Researcher: A leucine on a short loop between helices marks this site on our target, a hemerythrin from Selenomonadaceae.

The target sequence is: MAIITWNDEFSVGIPKFDEEHKKLVTMINNLHAAMKEGRGKDTMEELLLSLTKYVNTHFSHEETLMAKYNYPNYEKHKKIHDDFKVKVMEYKCLYDKNLLPANQLLTVLRDWLLKHICDTDRDYGPFLEKHM

The starting 80-residue minibinder is: SEEALRFLQSIVARLERAVEIPDSERRFAAVRALLIELDRYRRENDGRLTAEDRMLIRRVRRILPYQLEMIRERIEAERN

The two are predicted to dock like this:
Amino acid sequence: MAIITWNDEFSVGIPKFDEEHKKLVTMINNLHAAMKEGRGKDTMEELLLSLTKYVNTHFSHEETLMAKYNYPNYEKHKKIHDDFKVKVMEYKCLYDKNLLPANQLLTVLRDWLLKHICDTDRDYGPFLEKHM
Amino acid sequence: SEEALRFLQSIVARLERAVEIPDSERRFAAVRALLIELDRYRRENDGRLTAEDRMLIRRVRRILPYQLEMIRERIEAERN
Repeated sequence: MAIITWNDEFSVGIPKFDEEHKKLVTMINNLHAAMKEGRGKDTMEELLLSLTKYVNTHFSHEETLMAKYNYPNYEKHKKIHDDFKVKVMEYKCLYDKNLLPANQLLTVLRDWLLKHICDTDRDYGPFLEKHM
Repeated sequence: SEEALRFLQSIVARLERAVEIPDSERRFAAVRALLIELDRYRRENDGRLTAEDRMLIRRVRRILPYQLEMIRERIEAERN
């Protein structure tokens, strides 16, 4: 069973970013499935690495577009991205030291991503649609 | 230190087992007991903890209140 089911309410109105968000959802669901199947720590670490790399790429795409069109809340949005990157790095360090349960890591990633898409990313949609 | 790391790893391993407790009230109590134990360890060993120990303790500690809040929300949902 998927831990996140895509809902059209998650759409930010920009097809490229909706597709990237759907991929992030898929990656989180894959991590959840691997955890439930009892996959080894090496597999979990590989999936986490792939997720973090894609999150960084996705954030870079958003930040580039926001900067290109002078999105007024760019600095605030970028700060939220930067704070998350720091948090993910801290959590990965704890996980590698066996100081973080896998289910806790997954829950934090899921909850943060959904809140970010619904609360923060949706704010840029109307602006970018108008100015692109 | 090796002692602090082993203690924290023990807390995390026990947390992983505690979150599998089916009864939400018992699950909450088990996780709350771990938080109390962690805070006691920090107080009783304050003079022996390195800066790295304190950082790891702080980061691991954050997991416990987060888990307790999730379990509390589950308990409230079960009552409704």

How do they meet?

Modeller: All structures and outcomes here are computed, so experiments might show different effects on binding. That leucine is target L99, surrounded by binder L5, Q9 and V12 from helix 1 and L56 and V60 from helix 3. Helix 3 also reaches target E90, L94 and Q104. Throughout, residues numbered above 80 are the target's, and the rest are the binder's.

Researcher: The first round is M70W, in helix 3. What happens?

Modeller: It scores below the start. M70 has no stable contact to lose, and the variant cannot be placed reliably on the target, so the cause is unclear.

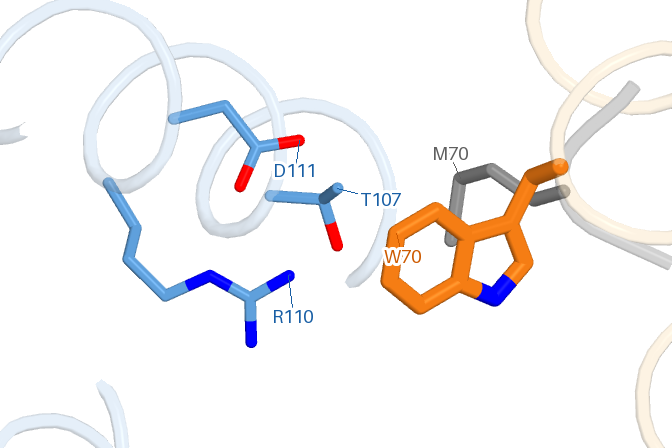
M70W is shown with the old side chain gray, the new one orange, and target T107, R110 and D111 blue. Throughout, dashed lines are the polar contacts of just the one model drawn; the description keeps to bonds found in a majority of the models.

Researcher: And Y66E, a turn earlier?

Modeller: Predicted affinity is about unchanged. Packing against Q104 gives way to hydrogen bonds with Y91 and Q104, apparently an even trade.

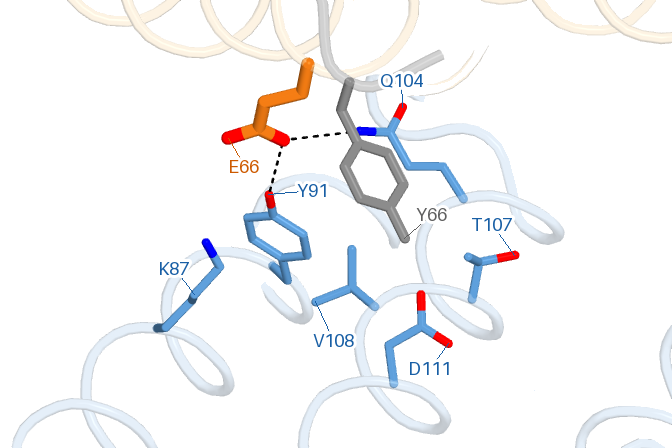
Y66E is shown with target K87, Y91 and Q104.

Researcher: What about Q9Y+L15F+V19N+I63F?

Modeller: The modelled interface deteriorates, and no dependable pose emerges. Q9 normally hydrogen-bonds to the K97 backbone, while I63 lies against L100, P101 and Q104. Aromatic rings may crowd that loop, but no substitution is isolated.

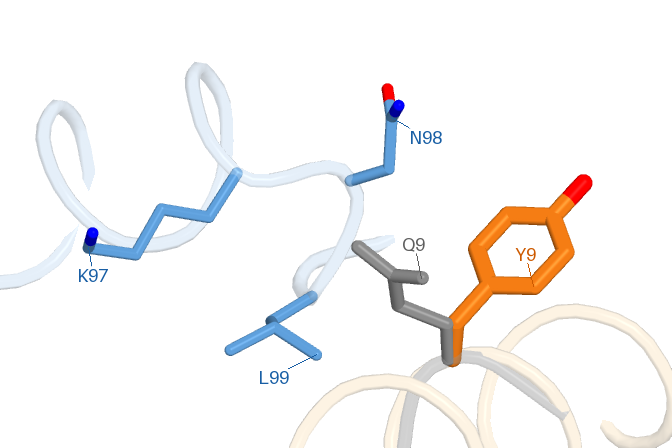
Q9Y is overlaid on the earlier pose beside target K97, N98 and L99.

Researcher: And I63M alone?

Modeller: It scores about level with the start. Methionine, hydrophobic and flexible, keeps isoleucine's contacts with L100, P101 and Q104.

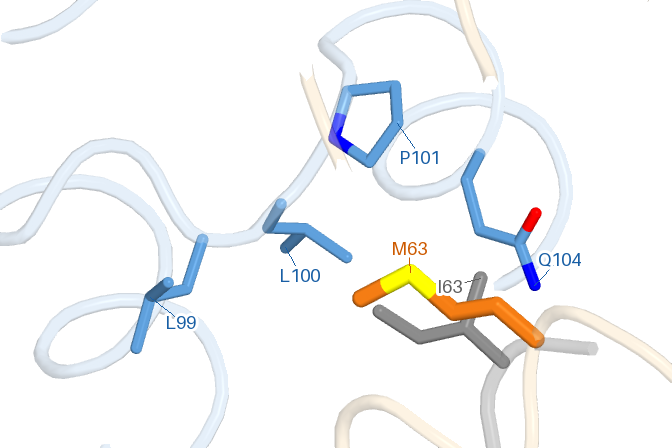
I63M is shown with target L100, P101 and Q104.

Researcher: What does V60M do?

Modeller: Predicted affinity decreases. V60 rests against L99, where a longer side chain may not fit, though the variant's placement is too uncertain to confirm that.

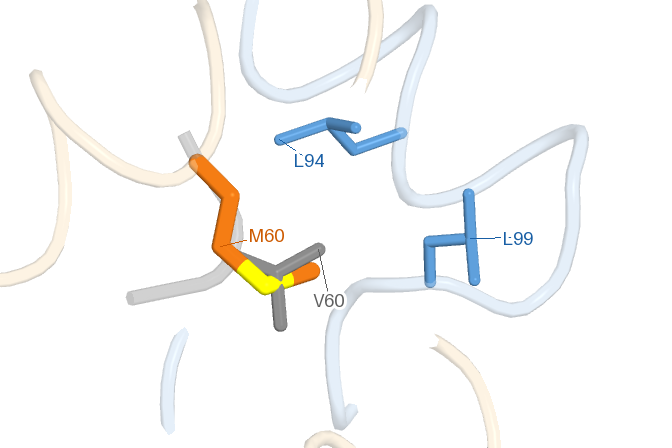
V60M appears beside target L94 and L99.

Researcher: How about E16R+L56P+Y66E+M70R?

Modeller: It is far less likely to bind, by the model, and has no reliable pose. The replaced side chains include partners of P101, L99 and Q104. Proline is one suspect, since it could distort helix 3 where L56 meets L99.

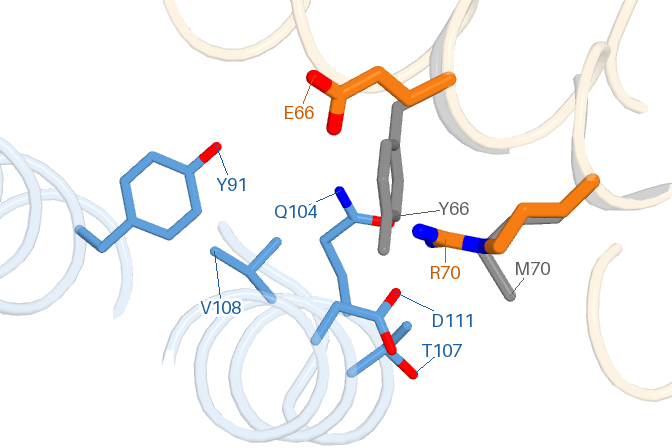
Y66E and M70R are overlaid on the earlier pose near target Y91, Q104 and D111.

Researcher: And L5M+L15V+E16M+R59F?

Modeller: Little change in affinity is expected. M5 still touches L99, M16 adds Q104 to its P101 contact, and F59 lies against E90, C93 and L94 without arginine's salt bridge. Elsewhere, E52 pairs with K97, but Q9 loses its hydrogen bond and V12 leaves L100 and P101. Gains and losses seem to cancel.

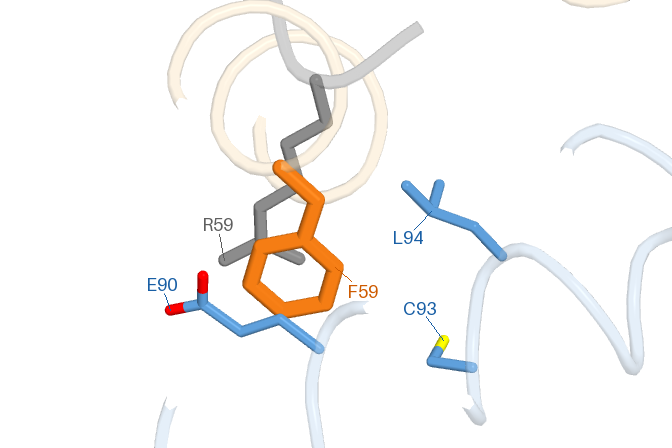
R59F is shown with target E90, C93 and L94.

Researcher: What about V19M+R59K+Y66F+Q67I?

Modeller: This scores below the start. Isoleucine cannot reproduce Q67's hydrogen bond to Q104, and lysine may pair differently with E90, but without a trustworthy pose these are guesses.

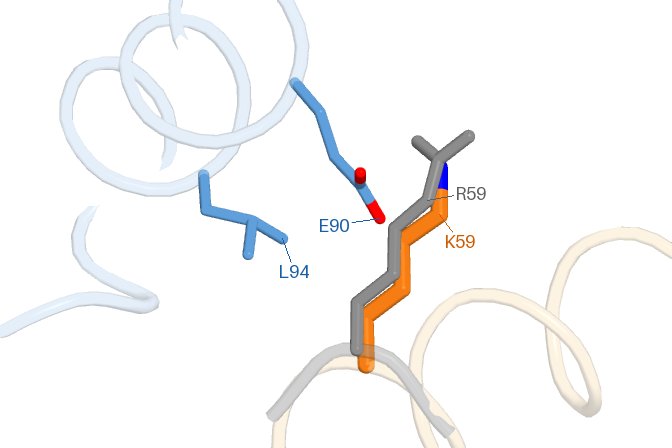
R59K appears beside target E90 and L94.

Researcher: Still from the start, R26K+R59L+I63M+Y66E?

Modeller: The modelled interface improves, making this the current lead. L59 keeps the packing against E90 and L94 without the salt bridge. M63 only grazes the target, and neither E66 nor K26, in helix 2, holds a contact. Elsewhere, L8 reaches L99 and E52 pairs with K97, perhaps outweighing the lost contacts of V12 with L100 and Q67 with Q104. No single substitution can take the credit.

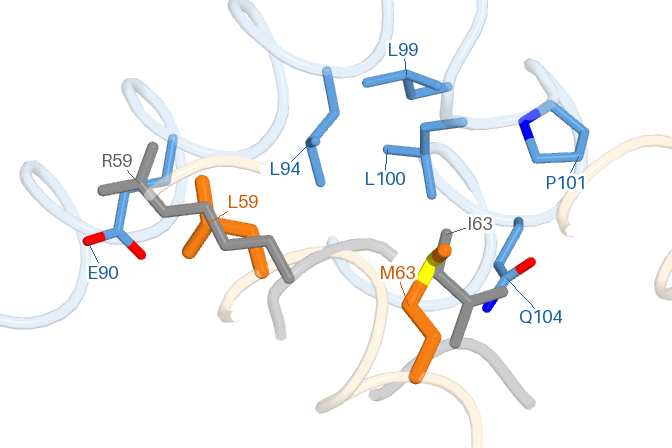
I63M and R59L are shown with target E90, L94, L100 and Q104.

Researcher: From there, E16D in helix 1?

Modeller: Predicted affinity increases, and D16 is carried forward. It stays against P101 and adds a hydrogen bond to N103. V19 and E20 also engage N103, and M63 settles against P101. The charge is unchanged, so the shorter side chain probably positions its carboxylate better for that amide.

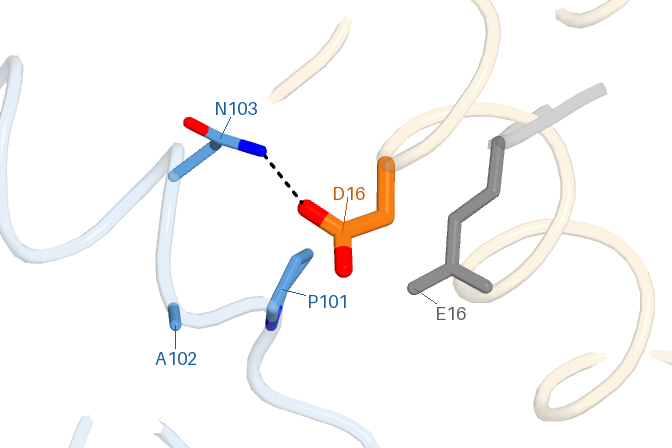
E16D appears with target P101, A102 and N103.

Researcher: What does D16E+Y41W+M70W do?

Modeller: It scores far below the current lead. E16 retains P101, but positions 16, 19 and 20 all let go of N103. W70 loses the contact M70 now makes with T107, and W41, in helix 2, has no lasting partner.

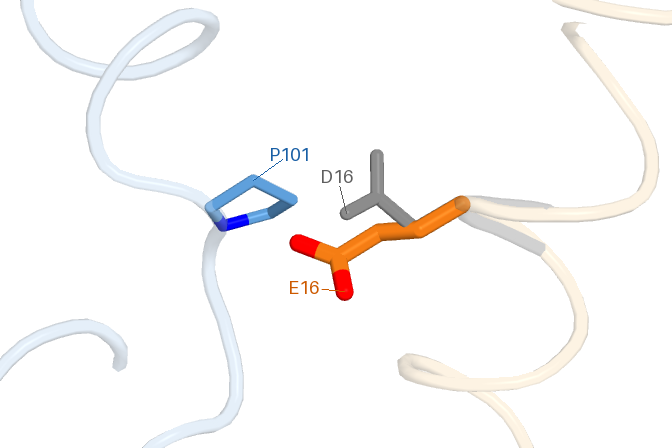
D16E is shown near target P101, with the old binder overlaid on the new pose.

Researcher: And S10N+D16E+M70W?

Modeller: Predicted affinity decreases sharply. The same N103 and T107 contacts disappear, while position 10, in helix 1, stays out of the interface.

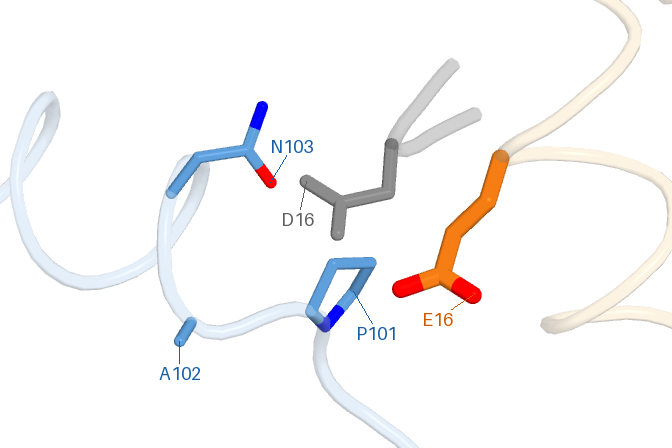
D16E is shown with target P101, A102 and N103.

Researcher: What about D16E+R27A+M70W?

Modeller: The modelled interface deteriorates badly. Again N103 and T107 are released, and here E66 also loses a salt bridge to K87. Position 27, in helix 2, holds no contact either way. These rounds share D16E+M70W, so they cannot separate the two.

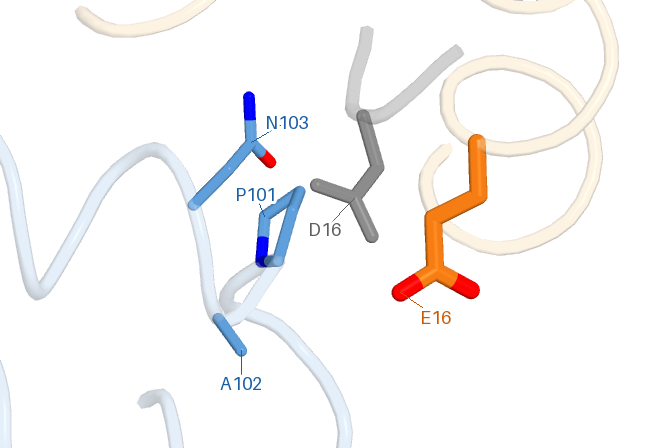
D16E appears beside target P101, A102 and N103.

Researcher: And S10N+Y41W+M70W?

Modeller: This is more likely to bind, by the model, and becomes the current lead. With D16 retained, W70 spreads its broad ring across T107, V108 and D111, where methionine reaches only T107. That plausibly explains the gain, although N10 and W41 could act indirectly. It also implicates D16E in the preceding losses, and suggests that W70, unfavorable in the starting design, depends on its surroundings.

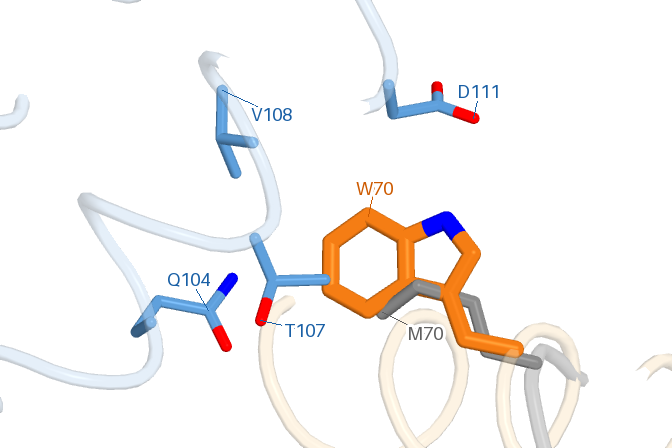
M70W is shown with target T107, V108 and D111.

Researcher: How does L8D+D16I+R62K+W70L fare?

Modeller: It is expected to reduce affinity greatly. The binder sits differently: D8 pairs with K87, I16 touches K97, and K62 and L70 hold nothing steadily. Putting a charge beside hydrophobic L99 and removing the hydrogen bond to N103 are plausible causes, as is losing R62's salt bridge to E90 or the tryptophan packing.

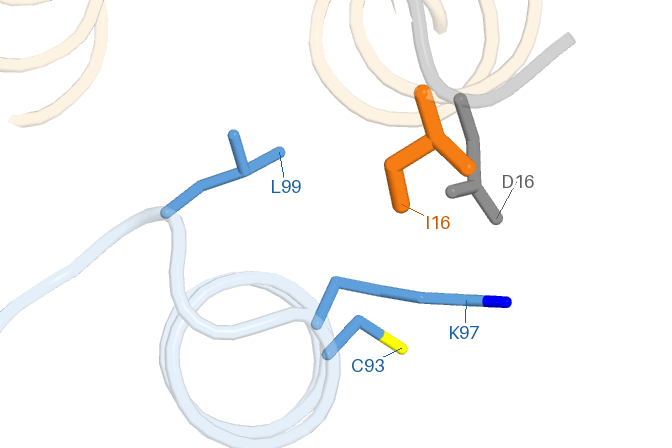
D16I is shown with target C93, K97 and L99, with the old binder overlaid on the new pose.

Researcher: And L5I?

Modeller: It scores far below the current lead. I5 merely brushes L99, while V19 leaves N103 and M63 leaves P101. Branching nearer the backbone may spoil the fit around L99 and loosen distant contacts.

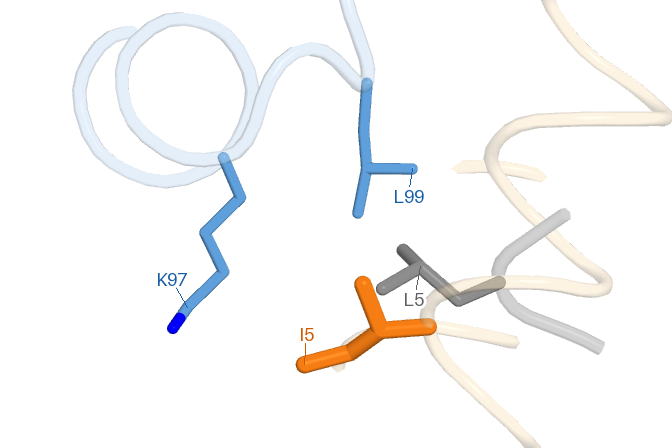
L5I appears beside target K97 and L99.

Researcher: What about V19H+L59Y+R62Y+M63T?

Modeller: Predicted affinity decreases steeply. H19, Y59 and Y62 hydrogen-bond to N103, E90 and Y91 respectively, but the binder shifts. L8 and V60 leave L99, and positions 16 and 63 leave P101. The new polar contacts apparently cannot repay the lost loop packing.

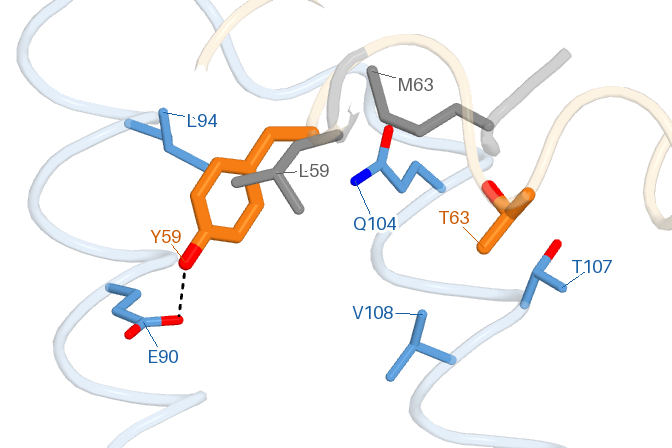
L59Y and M63T are shown with target E90, L94, Q104 and T107, with the old binder overlaid on the new pose.

Researcher: Which design is best overall?

Modeller: The one carrying S10N+E16D+R26K+Y41W+R59L+I63M+Y66E+M70W, which scores far above the start and has a confidently predicted interface.

Its sequence is: SEEALRFLQNIVARLDRAVEIPDSEKRFAAVRALLIELDRWRRENDGRLTAEDRMLIRLVRRMLPEQLEWIRERIEAERN

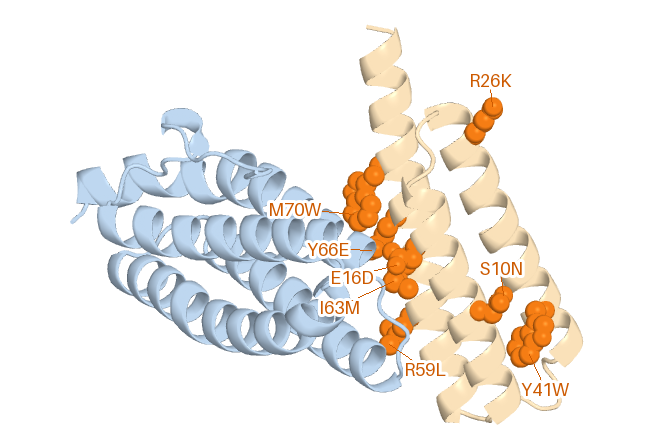
The final complex shows the target pale blue, the binder pale orange, and side chains differing from the start as orange spheres.

Researcher: So what does this target want from a binder?

Modeller: The predictions favor a snug hydrophobic cradle for L99, built from binder L5, L8, V12, L56 and V60, with Q9 bonding to the K97 backbone. Beside P101 and N103 they favor a short hydrogen-bond acceptor, D16, supported by V19 and E20. With that in place, a large aromatic at 70 can cover T107, V108 and D111.

Along helix 3, nonpolar L59 meets L94 and M63 meets P101 and Q104. Charged E52, R62 and E66 complement K97, E90 and K87 respectively, while Q67 hydrogen-bonds to Q104.

The predictions disfavor isoleucine at 5 and methionine at 60. Combined substitutions also argue against returning to glutamate at 16, placing charge or proline in the cradle, and gaining hydrogen bonds at the expense of packing around L99 and P101.